# Designing a nanobody against CusF

The target is the copper-binding protein CusF from Alphaproteobacteria.

Target sequence: MKGMSGMAGMDKKAPAAKTGQGVGVITAIDAKANKLTIQHGPIPAVGWPAMTVAFKANPPTLLRGLRVGQRIGFDVKTQGMAAEVTAVRPQ

Starting nanobody, numbered sequentially along the chain, as is the target: QVQLVESGGGSVQAGGSLRLSCAASGYTVSNGSNGWFRQAPGKEREGVAALFPGYGYTYYADSVKGRFTVSLDNAKNTVYLQMNSLKPEDTALYYCAAIDPKGIVNFNEESFDYWGQGTQVTVSA

Predicted complex (target, then binder):
Amino acid sequence: MKGMSGMAGMDKKAPAAKTGQGVGVITAIDAKANKLTIQHGPIPAVGWPAMTVAFKANPPTLLRGLRVGQRIGFDVKTQGMAAEVTAVRPQ
Amino acid sequence: QVQLVESGGGSVQAGGSLRLSCAASGYTVSNGSNGWFRQAPGKEREGVAALFPGYGYTYYADSVKGRFTVSLDNAKNTVYLQMNSLKPEDTALYYCAAIDPKGIVNFNEESFDYWGQGTQVTVSA
């Protein structure tokens, strides 16, 4: 069974997804690596203080048209430890 | 030049405790994102706990909250994972991982550039 997807896994839960909205300033963009770095204010819905975070974007096309220094509103989705930006809006 | 060396793994009975250590060289633990990950046989590796000292923020997976505590010792440049009330489900290979960006948090496993070799934790019923 060890080469097959898991047994007791029917009782295993995927980590709960959480969503939140933040505002911040883009401090770096690496489109090749699908990375968007944002210095953002607190996002209480996901339990975050103000931080500078490097995110993946989902979809990666969200990075088009963004620029370093731009102030944005954005949506974040967490799953377990992982976090992604799922929407971006100019502020 | 960055090296992360885990220690403190072993076998314990359910309800027991272990303390894992991750000694870092070539990297200052207080400046970056420090994570503990684990992988059980046949399962994907998962983030267990992470410490972001510049922001006073600590992440714990729901499955370990209240039982595990991540901490650091700046003088020894070492990150710890205290594991209490261990369960057979905690059996896994535990990895220390790090990113050394200048105060930038990263939550995504694929962005951790430095990894230890892993230390086995086995919890018997």
């Amino acid at each position: 069974m060890k080469g097959m997807s898991g047994m007791a896994g029917m009782d295993k839960k995927a980590p709960a997804a959480k969503t939140g909205q933040g505002v911040g300033v883009i401090t770096a963009i690496d489109a090749k690596a699908n990375k968007l770095t944002i210095q953002h204010g607190p996002i209480p819905a996901v339990g975050w203080p103000a931080m500078t975070v490097a995110f993946k974007a989902n979809p990666p096309t969200l990075l088009r048209g963004l620029r370093v220094g731009q102030r944005i509103g954005f949506d974040v989705k967490t799953q377990g430890m992982a976090a992604e930006v799922t929407a971006v809006r100019p502020q | 030049q960055v090296q992360l060396v885990e220690s403190g793994g072993g076998s314990v009975q359910a309800g027991g405790s272990l303390r894992l250590s991750c000694a870092a060289s070539g990297y200052t633990v207080s400046n970056g994102s420090n994570g503990w990950f684990r992988q059980a046989p046949g399962k994907e590796r998962e983030g267990v706990a992470a410490l972001f000292p510049g922001y006073g923020y600590t992440y714990y997976a729901d499955s370990v909250k209240g039982r595990f505590t991540v901490s650091l010792d700046n003088a020894k440049n070492t990150v710890y994972l205290q594991m209490n009330s261990l369960k057979p489900e905690d059996t896994a290979l535990y990895y220390c991982a790090a990113i050394d960006p200048k105060g930038i948090v990263n939550f995504n496993e694929e962005s951790f550039d430095y990894w230890g070799q892993g230390t086995q934790v086995t919890v018997s019923a």

Every structure and binding outcome here is a computed prediction, and none has been measured.

## CDR3 and the CDR2 tyrosines

Step 1 is N108G, in the binder's CDR3, where N108 rests against the target's K56. The variant's predicted affinity comes out behind the starting design's. G108 only grazes target A82, and binder V105 loses its backbone hydrogen bond to target T52. Glycine may leave the loop too flexible to hold its register.

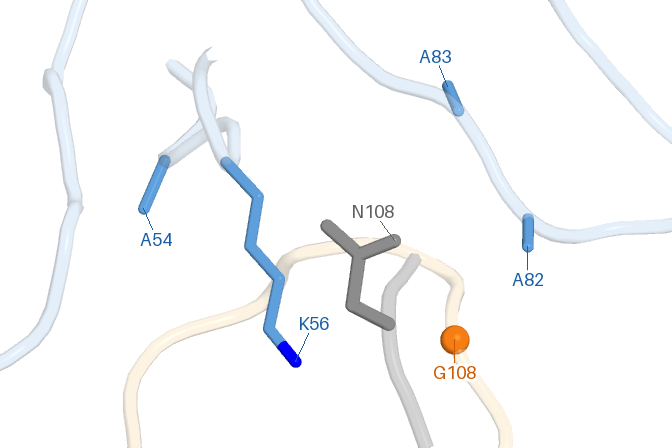
N108G near target A54, K56, A82 and A83, with the old side chain in gray, the new one in orange and target residues in blue. These views use one predicted model apiece and draw its polar contacts as dashes; only those that persist from model to model count as bonds in the text.

Step 2 is Y57W+F107Y. In CDR2, Y57 hydrogen-bonds to target W48 and lies against W48, P49 and M51; in CDR3, F107 nestles among target W48, M51, V53, M81, A82 and A83. The pair renders the binder far less potent in the prediction. W57 bonds to the target's G47 backbone instead, and Y107 loses A82 and A83. Either enlarged side chain could be crowding the fit.

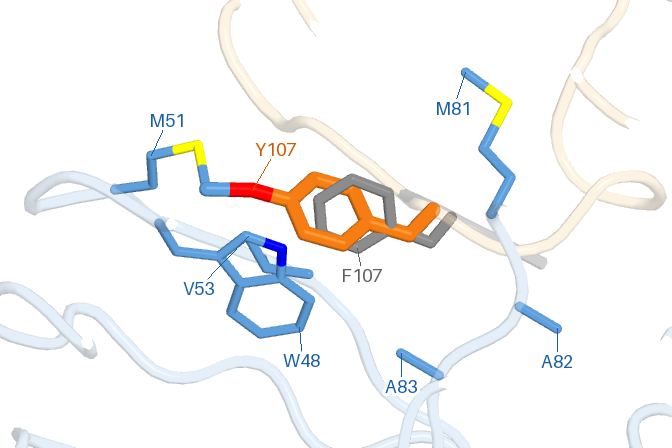
F107Y among target W48, M51, V53, M81, A82 and A83.

Step 3, Y55Q+F107G, changes that same phenylalanine along with CDR2's Y55, which touches target M51 and hydrogen-bonds to the T52 backbone. The binder is predicted to badly underperform the best design so far. No reliable bound structure emerges, plausibly because both rings that cover M51 from these positions are gone.

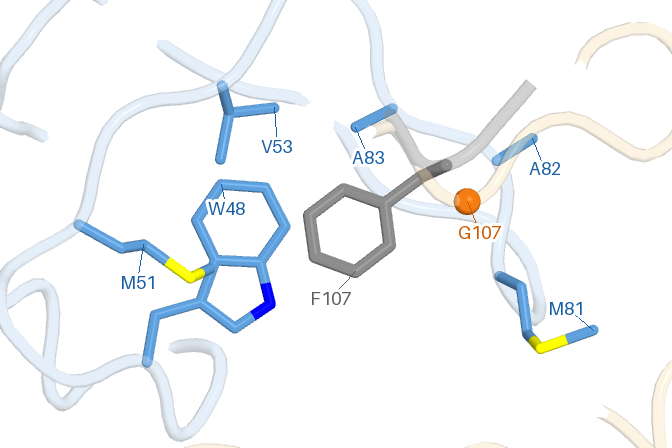
F107G with target W48, M51, V53, M81, A82 and A83.

Step 4, Y57F+N108D, alters the tyrosine bonded to target W48 and the asparagine beside target K56. The variant is predicted to preserve affinity. F57 still covers W48, P49 and M51 without the hydrogen bond, while D108 forms a salt bridge with target K35. The ring may matter more than the hydroxyl at 57, though the new bridge could be masking a cost. Neither mutation is kept.

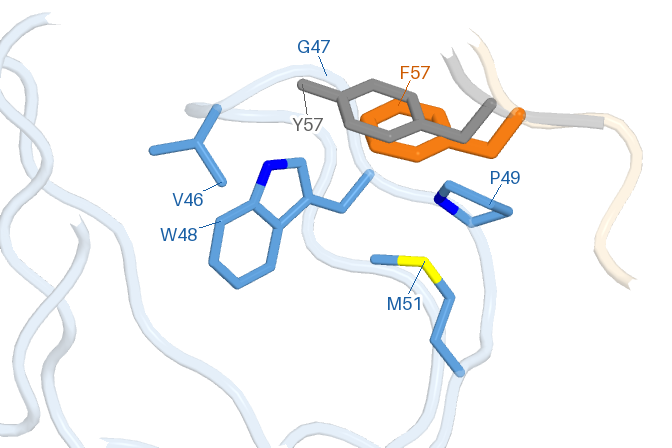
Y57F beside target V46, G47, W48, P49 and M51.

Step 5 is Y55W+N106L. Y55 sits at target M51 and T52, while CDR3's N106 only brushes target A54. Affinity is expected to sink far below the best design so far. L106 reaches target A54, F55 and K56, but W55 moves from M51 to V53, and binder V105 loses its backbone bond to T52. The added contacts seem to come with a poorer overall fit.

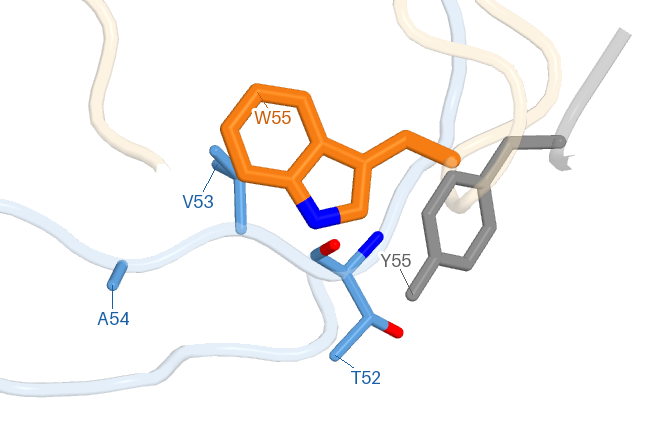
Y55W near target T52, V53 and A54, with the old binder laid onto the new pose.

Step 6 tries F107Y alone, adding a hydroxyl to the ring that sits among target W48, M51, V53 and M81. The predicted outcome is a loss. Y107 trades M81 for target F55, and binder V105 loses its hold on target T52 and V53. This greasy pocket probably accommodates a polar group only by displacing the loop.

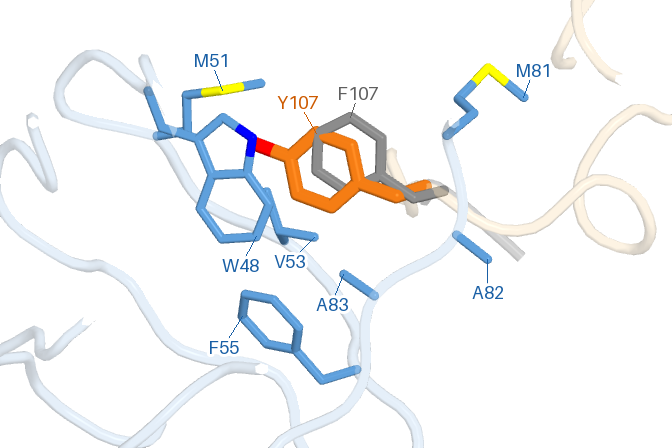
F107Y among target W48, M51, V53, F55, M81, A82 and A83.

## Around target M81 and the paired strand

Step 7 is A50Y+F112L. The binder's A50, in CDR2, scarcely reaches target M81, while CDR3's F112 leans on it. Predicted affinity comes out far behind the best design so far. Y50 now meets M81, but L112 has no lasting target contact and binder F107 loses target M51. Crowding at 50, lost ring contact at 112, or both could be responsible.

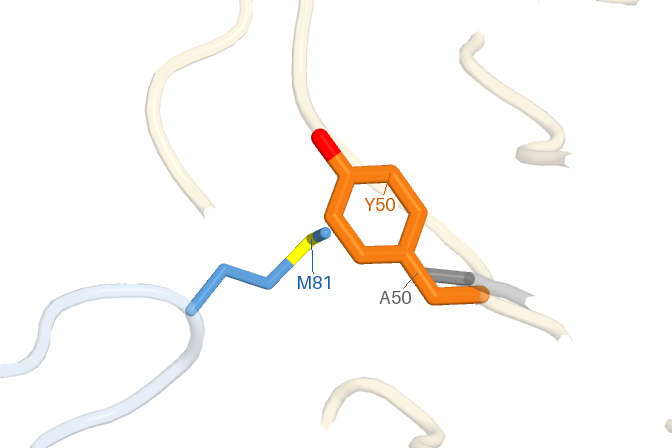
A50Y next to target M81.

Step 8, I104S+E110G, changes two CDR3 residues: I104, which lies against target T37 and A54, and E110, which forms a salt bridge with target K56. The pair makes the binder less potent in the prediction. S104 touches target T52 instead, and G110 makes no stable contact. A nonpolar contact and a charge pair vanish together, so either may explain the drop.

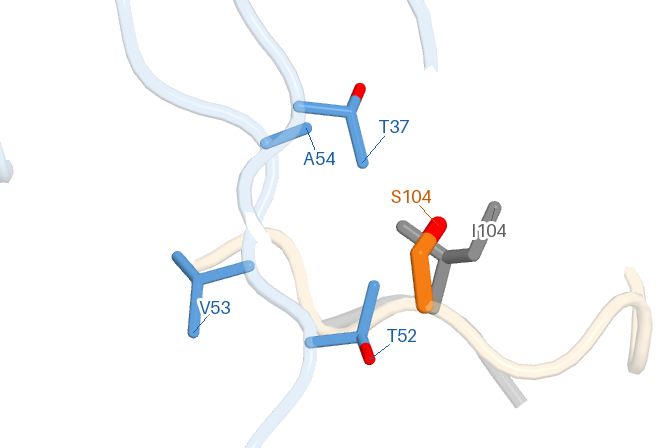
I104S near target T37, T52, V53 and A54.

## The aromatic face of CDR2

Step 9 is Y55N+Y59R. Y55 covers target M51, while Y59 rests on target G80 and M81 and hydrogen-bonds to the M81 backbone. The binder is expected to fall well short of the best design so far. It cannot be placed on the target with confidence. Polar side chains are probably poor substitutes for rings against these methionines.

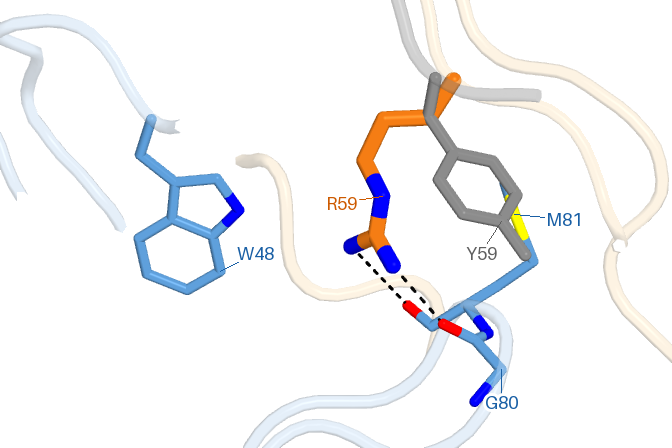
Y59R with target W48, G80 and M81.

Step 10, Y57S+N108T, replaces the ring on target W48, P49 and M51 and the asparagine at target K56. The variant is predicted to lower affinity sharply, and its binding position is uncertain. Serine is too small to cover that surface, a plausible cause, although T108 may contribute.

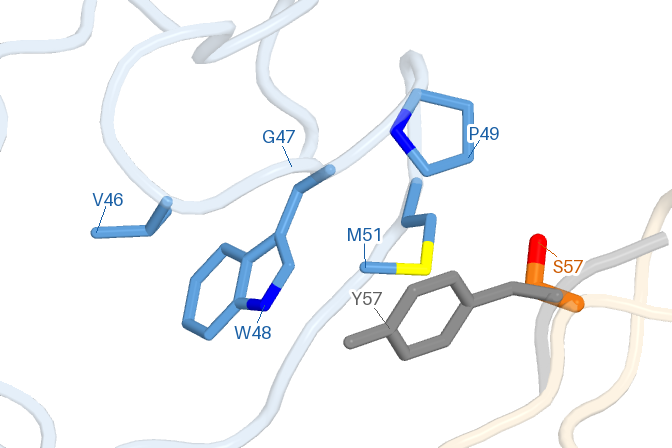
Y57S near target V46, G47, W48, P49 and M51, with the variant laid onto the earlier design's pose.

Step 11 is Y55I+F112T, exchanging the rings that touch target M51 and M81, respectively. Computed affinity drops far below the best design so far, with no dependable complex to inspect. Isoleucine is still hydrophobic, but these short, branched side chains may lack the flat faces that suit a methionine.

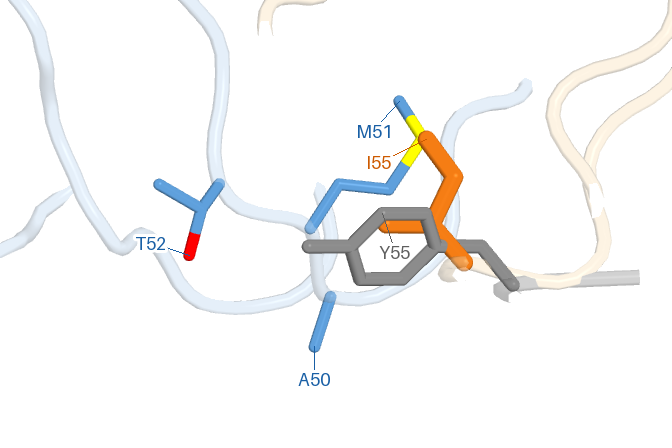
Y55I near target A50, M51 and T52, with the variant laid onto the earlier design's pose.

Step 12, Y55F, removes only the hydroxyl from the tyrosine that touches target M51 and bonds to the T52 backbone. The predicted outcome is a wash. F55 lies against M51 and T52 without the hydrogen bond, suggesting that the ring does most of the work. The tyrosine stays.

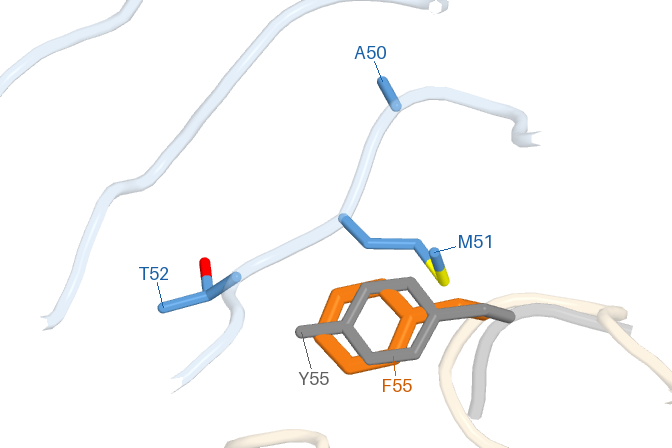
Y55F beside target A50, M51 and T52.

Step 13 is Y57K, at the position facing target W48, P49 and M51. Predicted affinity comes out far behind the best design so far, and no convincing pose is found. A flexible, charged lysine probably cannot replace a ring on this nonpolar patch.

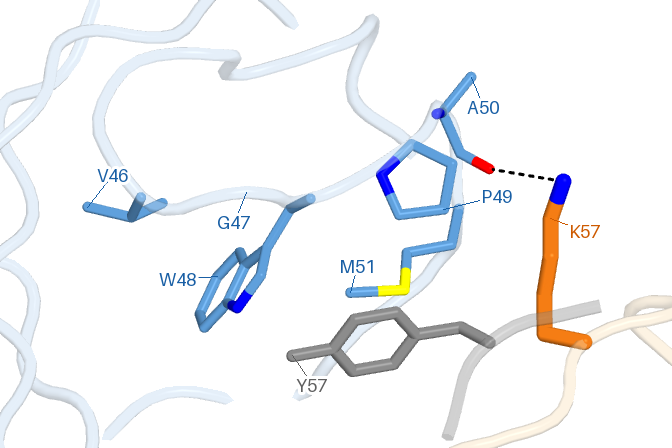
Y57K with target V46, G47, W48, P49, A50 and M51.

Step 14, Y55W+Y57F, changes both tyrosines flanking target M51, with their hydrogen bonds to target T52 and W48. The modelled binder becomes much less potent. Both rings still touch M51, but those bonds are gone, as are binder Y59's bond to target M81 and binder V105's to T52. Since F57 was tolerated in step 4, suspicion falls on the tryptophan or the combination.

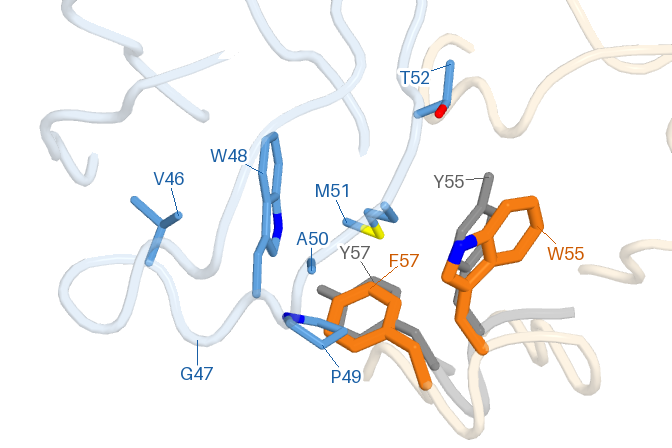
Y57F and Y55W near target W48, P49, M51 and T52.

Step 15 isolates Y55W, again replacing the tyrosine at target M51 and T52. The binder is predicted to underperform the best design so far. W55 touches both residues without a hydrogen bond, and binder F107 loses target A82. Phenylalanine gave up the same bond at no apparent cost, so tryptophan's bulk is the likelier problem.

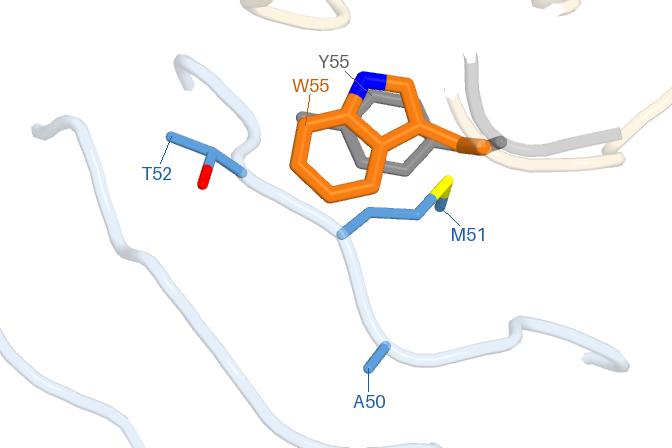
Y55W beside target A50, M51 and T52.

## CDR3 along target K35 and A54

Step 16 is I104V+S111D. I104 lies against target T37 and A54, while S111 has no regular target contact. The variant is predicted to enhance affinity. V104 keeps both contacts and adds target V53, and D111 forms a salt bridge with target K35. A snugger fit, the new charge pair, or both may help. The two mutations join the best design so far.

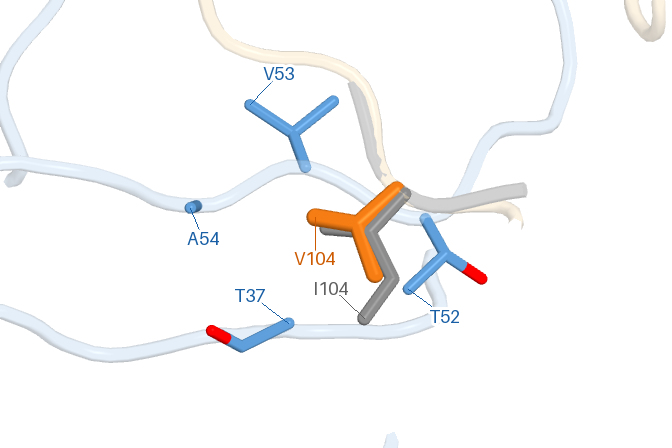
I104V near target T37, T52, V53 and A54.

Step 17, G103D, gives a charged side chain to a CDR3 glycine that just skims target T52. Affinity is expected to stay level with the best design so far. D103 is equally marginal to the interface, which may be why it matters little, and the mutation is set aside.

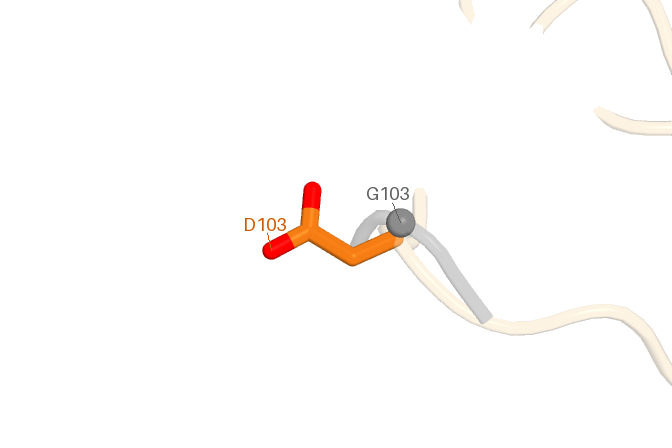
G103D, with no target residue close enough to be drawn.

Step 18 is N106Y, where the asparagine makes only glancing contact with target K35, A54 and M81. The predicted outcome is a gain. Y106 settles against A54, and binder N108 picks up target A82. The ring probably covers the small, nonpolar alanine better than an amide does. N106Y is carried forward.

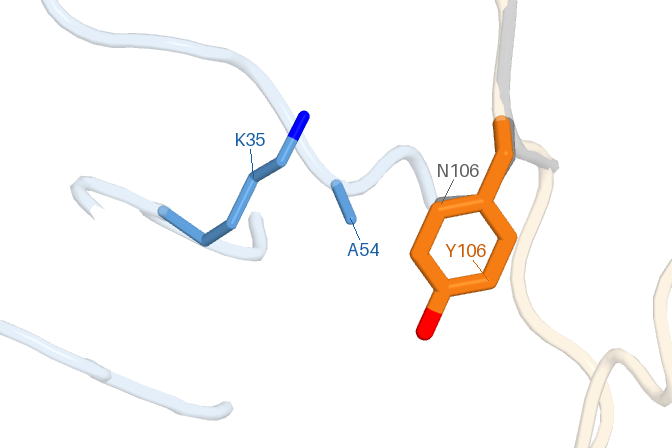
N106Y beside target K35 and A54.

Step 19 is G103D+D113K, both in CDR3. G103 hardly reaches target T52, and D113 has no persistent target contact. Predicted affinity comes out ahead of the best design so far, and both mutations are kept. Neither new residue engages the target any further, so direct contacts do not explain the gain. G103D was neutral before N106Y arrived, which hints at D113K, perhaps acting through loop shape, but that mutation is never tried alone.

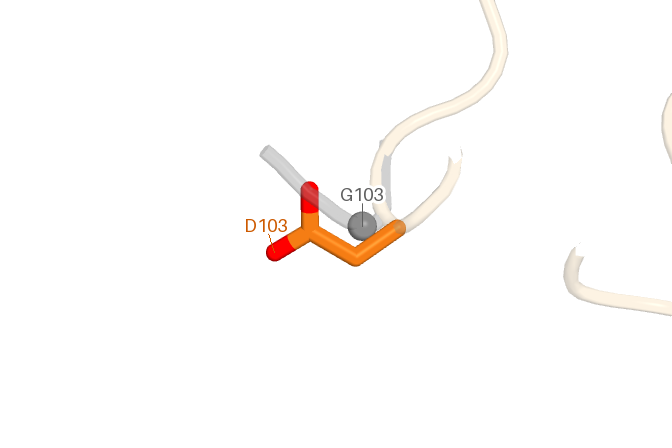
G103D, again with no target residue near enough to be drawn.

## What CusF wants from a binder

The best design overall carries G103D+I104V+N106Y+S111D+D113K. It is predicted to bind far better than the starting nanobody, with a confidently modelled interface.

Its sequence: QVQLVESGGGSVQAGGSLRLSCAASGYTVSNGSNGWFRQAPGKEREGVAALFPGYGYTYYADSVKGRFTVSLDNAKNTVYLQMNSLKPEDTALYYCAAIDPKDVVYFNEEDFKYWGQGTQVTVSA

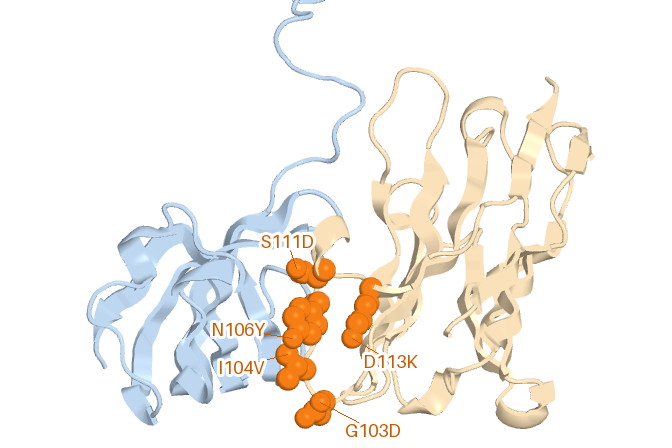
The whole final complex, with the target in pale blue, the binder in pale orange and side chains that differ from the start as orange spheres.

The predictions favor an aromatic core against the target's W48, M51, V53 and M81. Binder position 107 does best as phenylalanine. Position 55 takes tyrosine or phenylalanine, and 57 appears to want a ring of the same size. Binder Y59 and F112 flank target M81 and look worth preserving, though each is only changed alongside another residue.

Next to that core, the favored designs keep binder V105's backbone paired with target T52 and A54, with a nonpolar residue at 104 and tyrosine at 106 covering A54. At the rim, they match acids to lysines: binder E110 with target K56, D111 with K35, and framework D62 with K18.

The predictions argue against tryptophan at binder position 55, tyrosine at 107, lysine at 57 and glycine at 108. Every variant that replaces a core ring with a non-aromatic side chain is predicted to bind far worse. The modelled gains all come from leaving those rings intact and adjusting the CDR3 residues around them.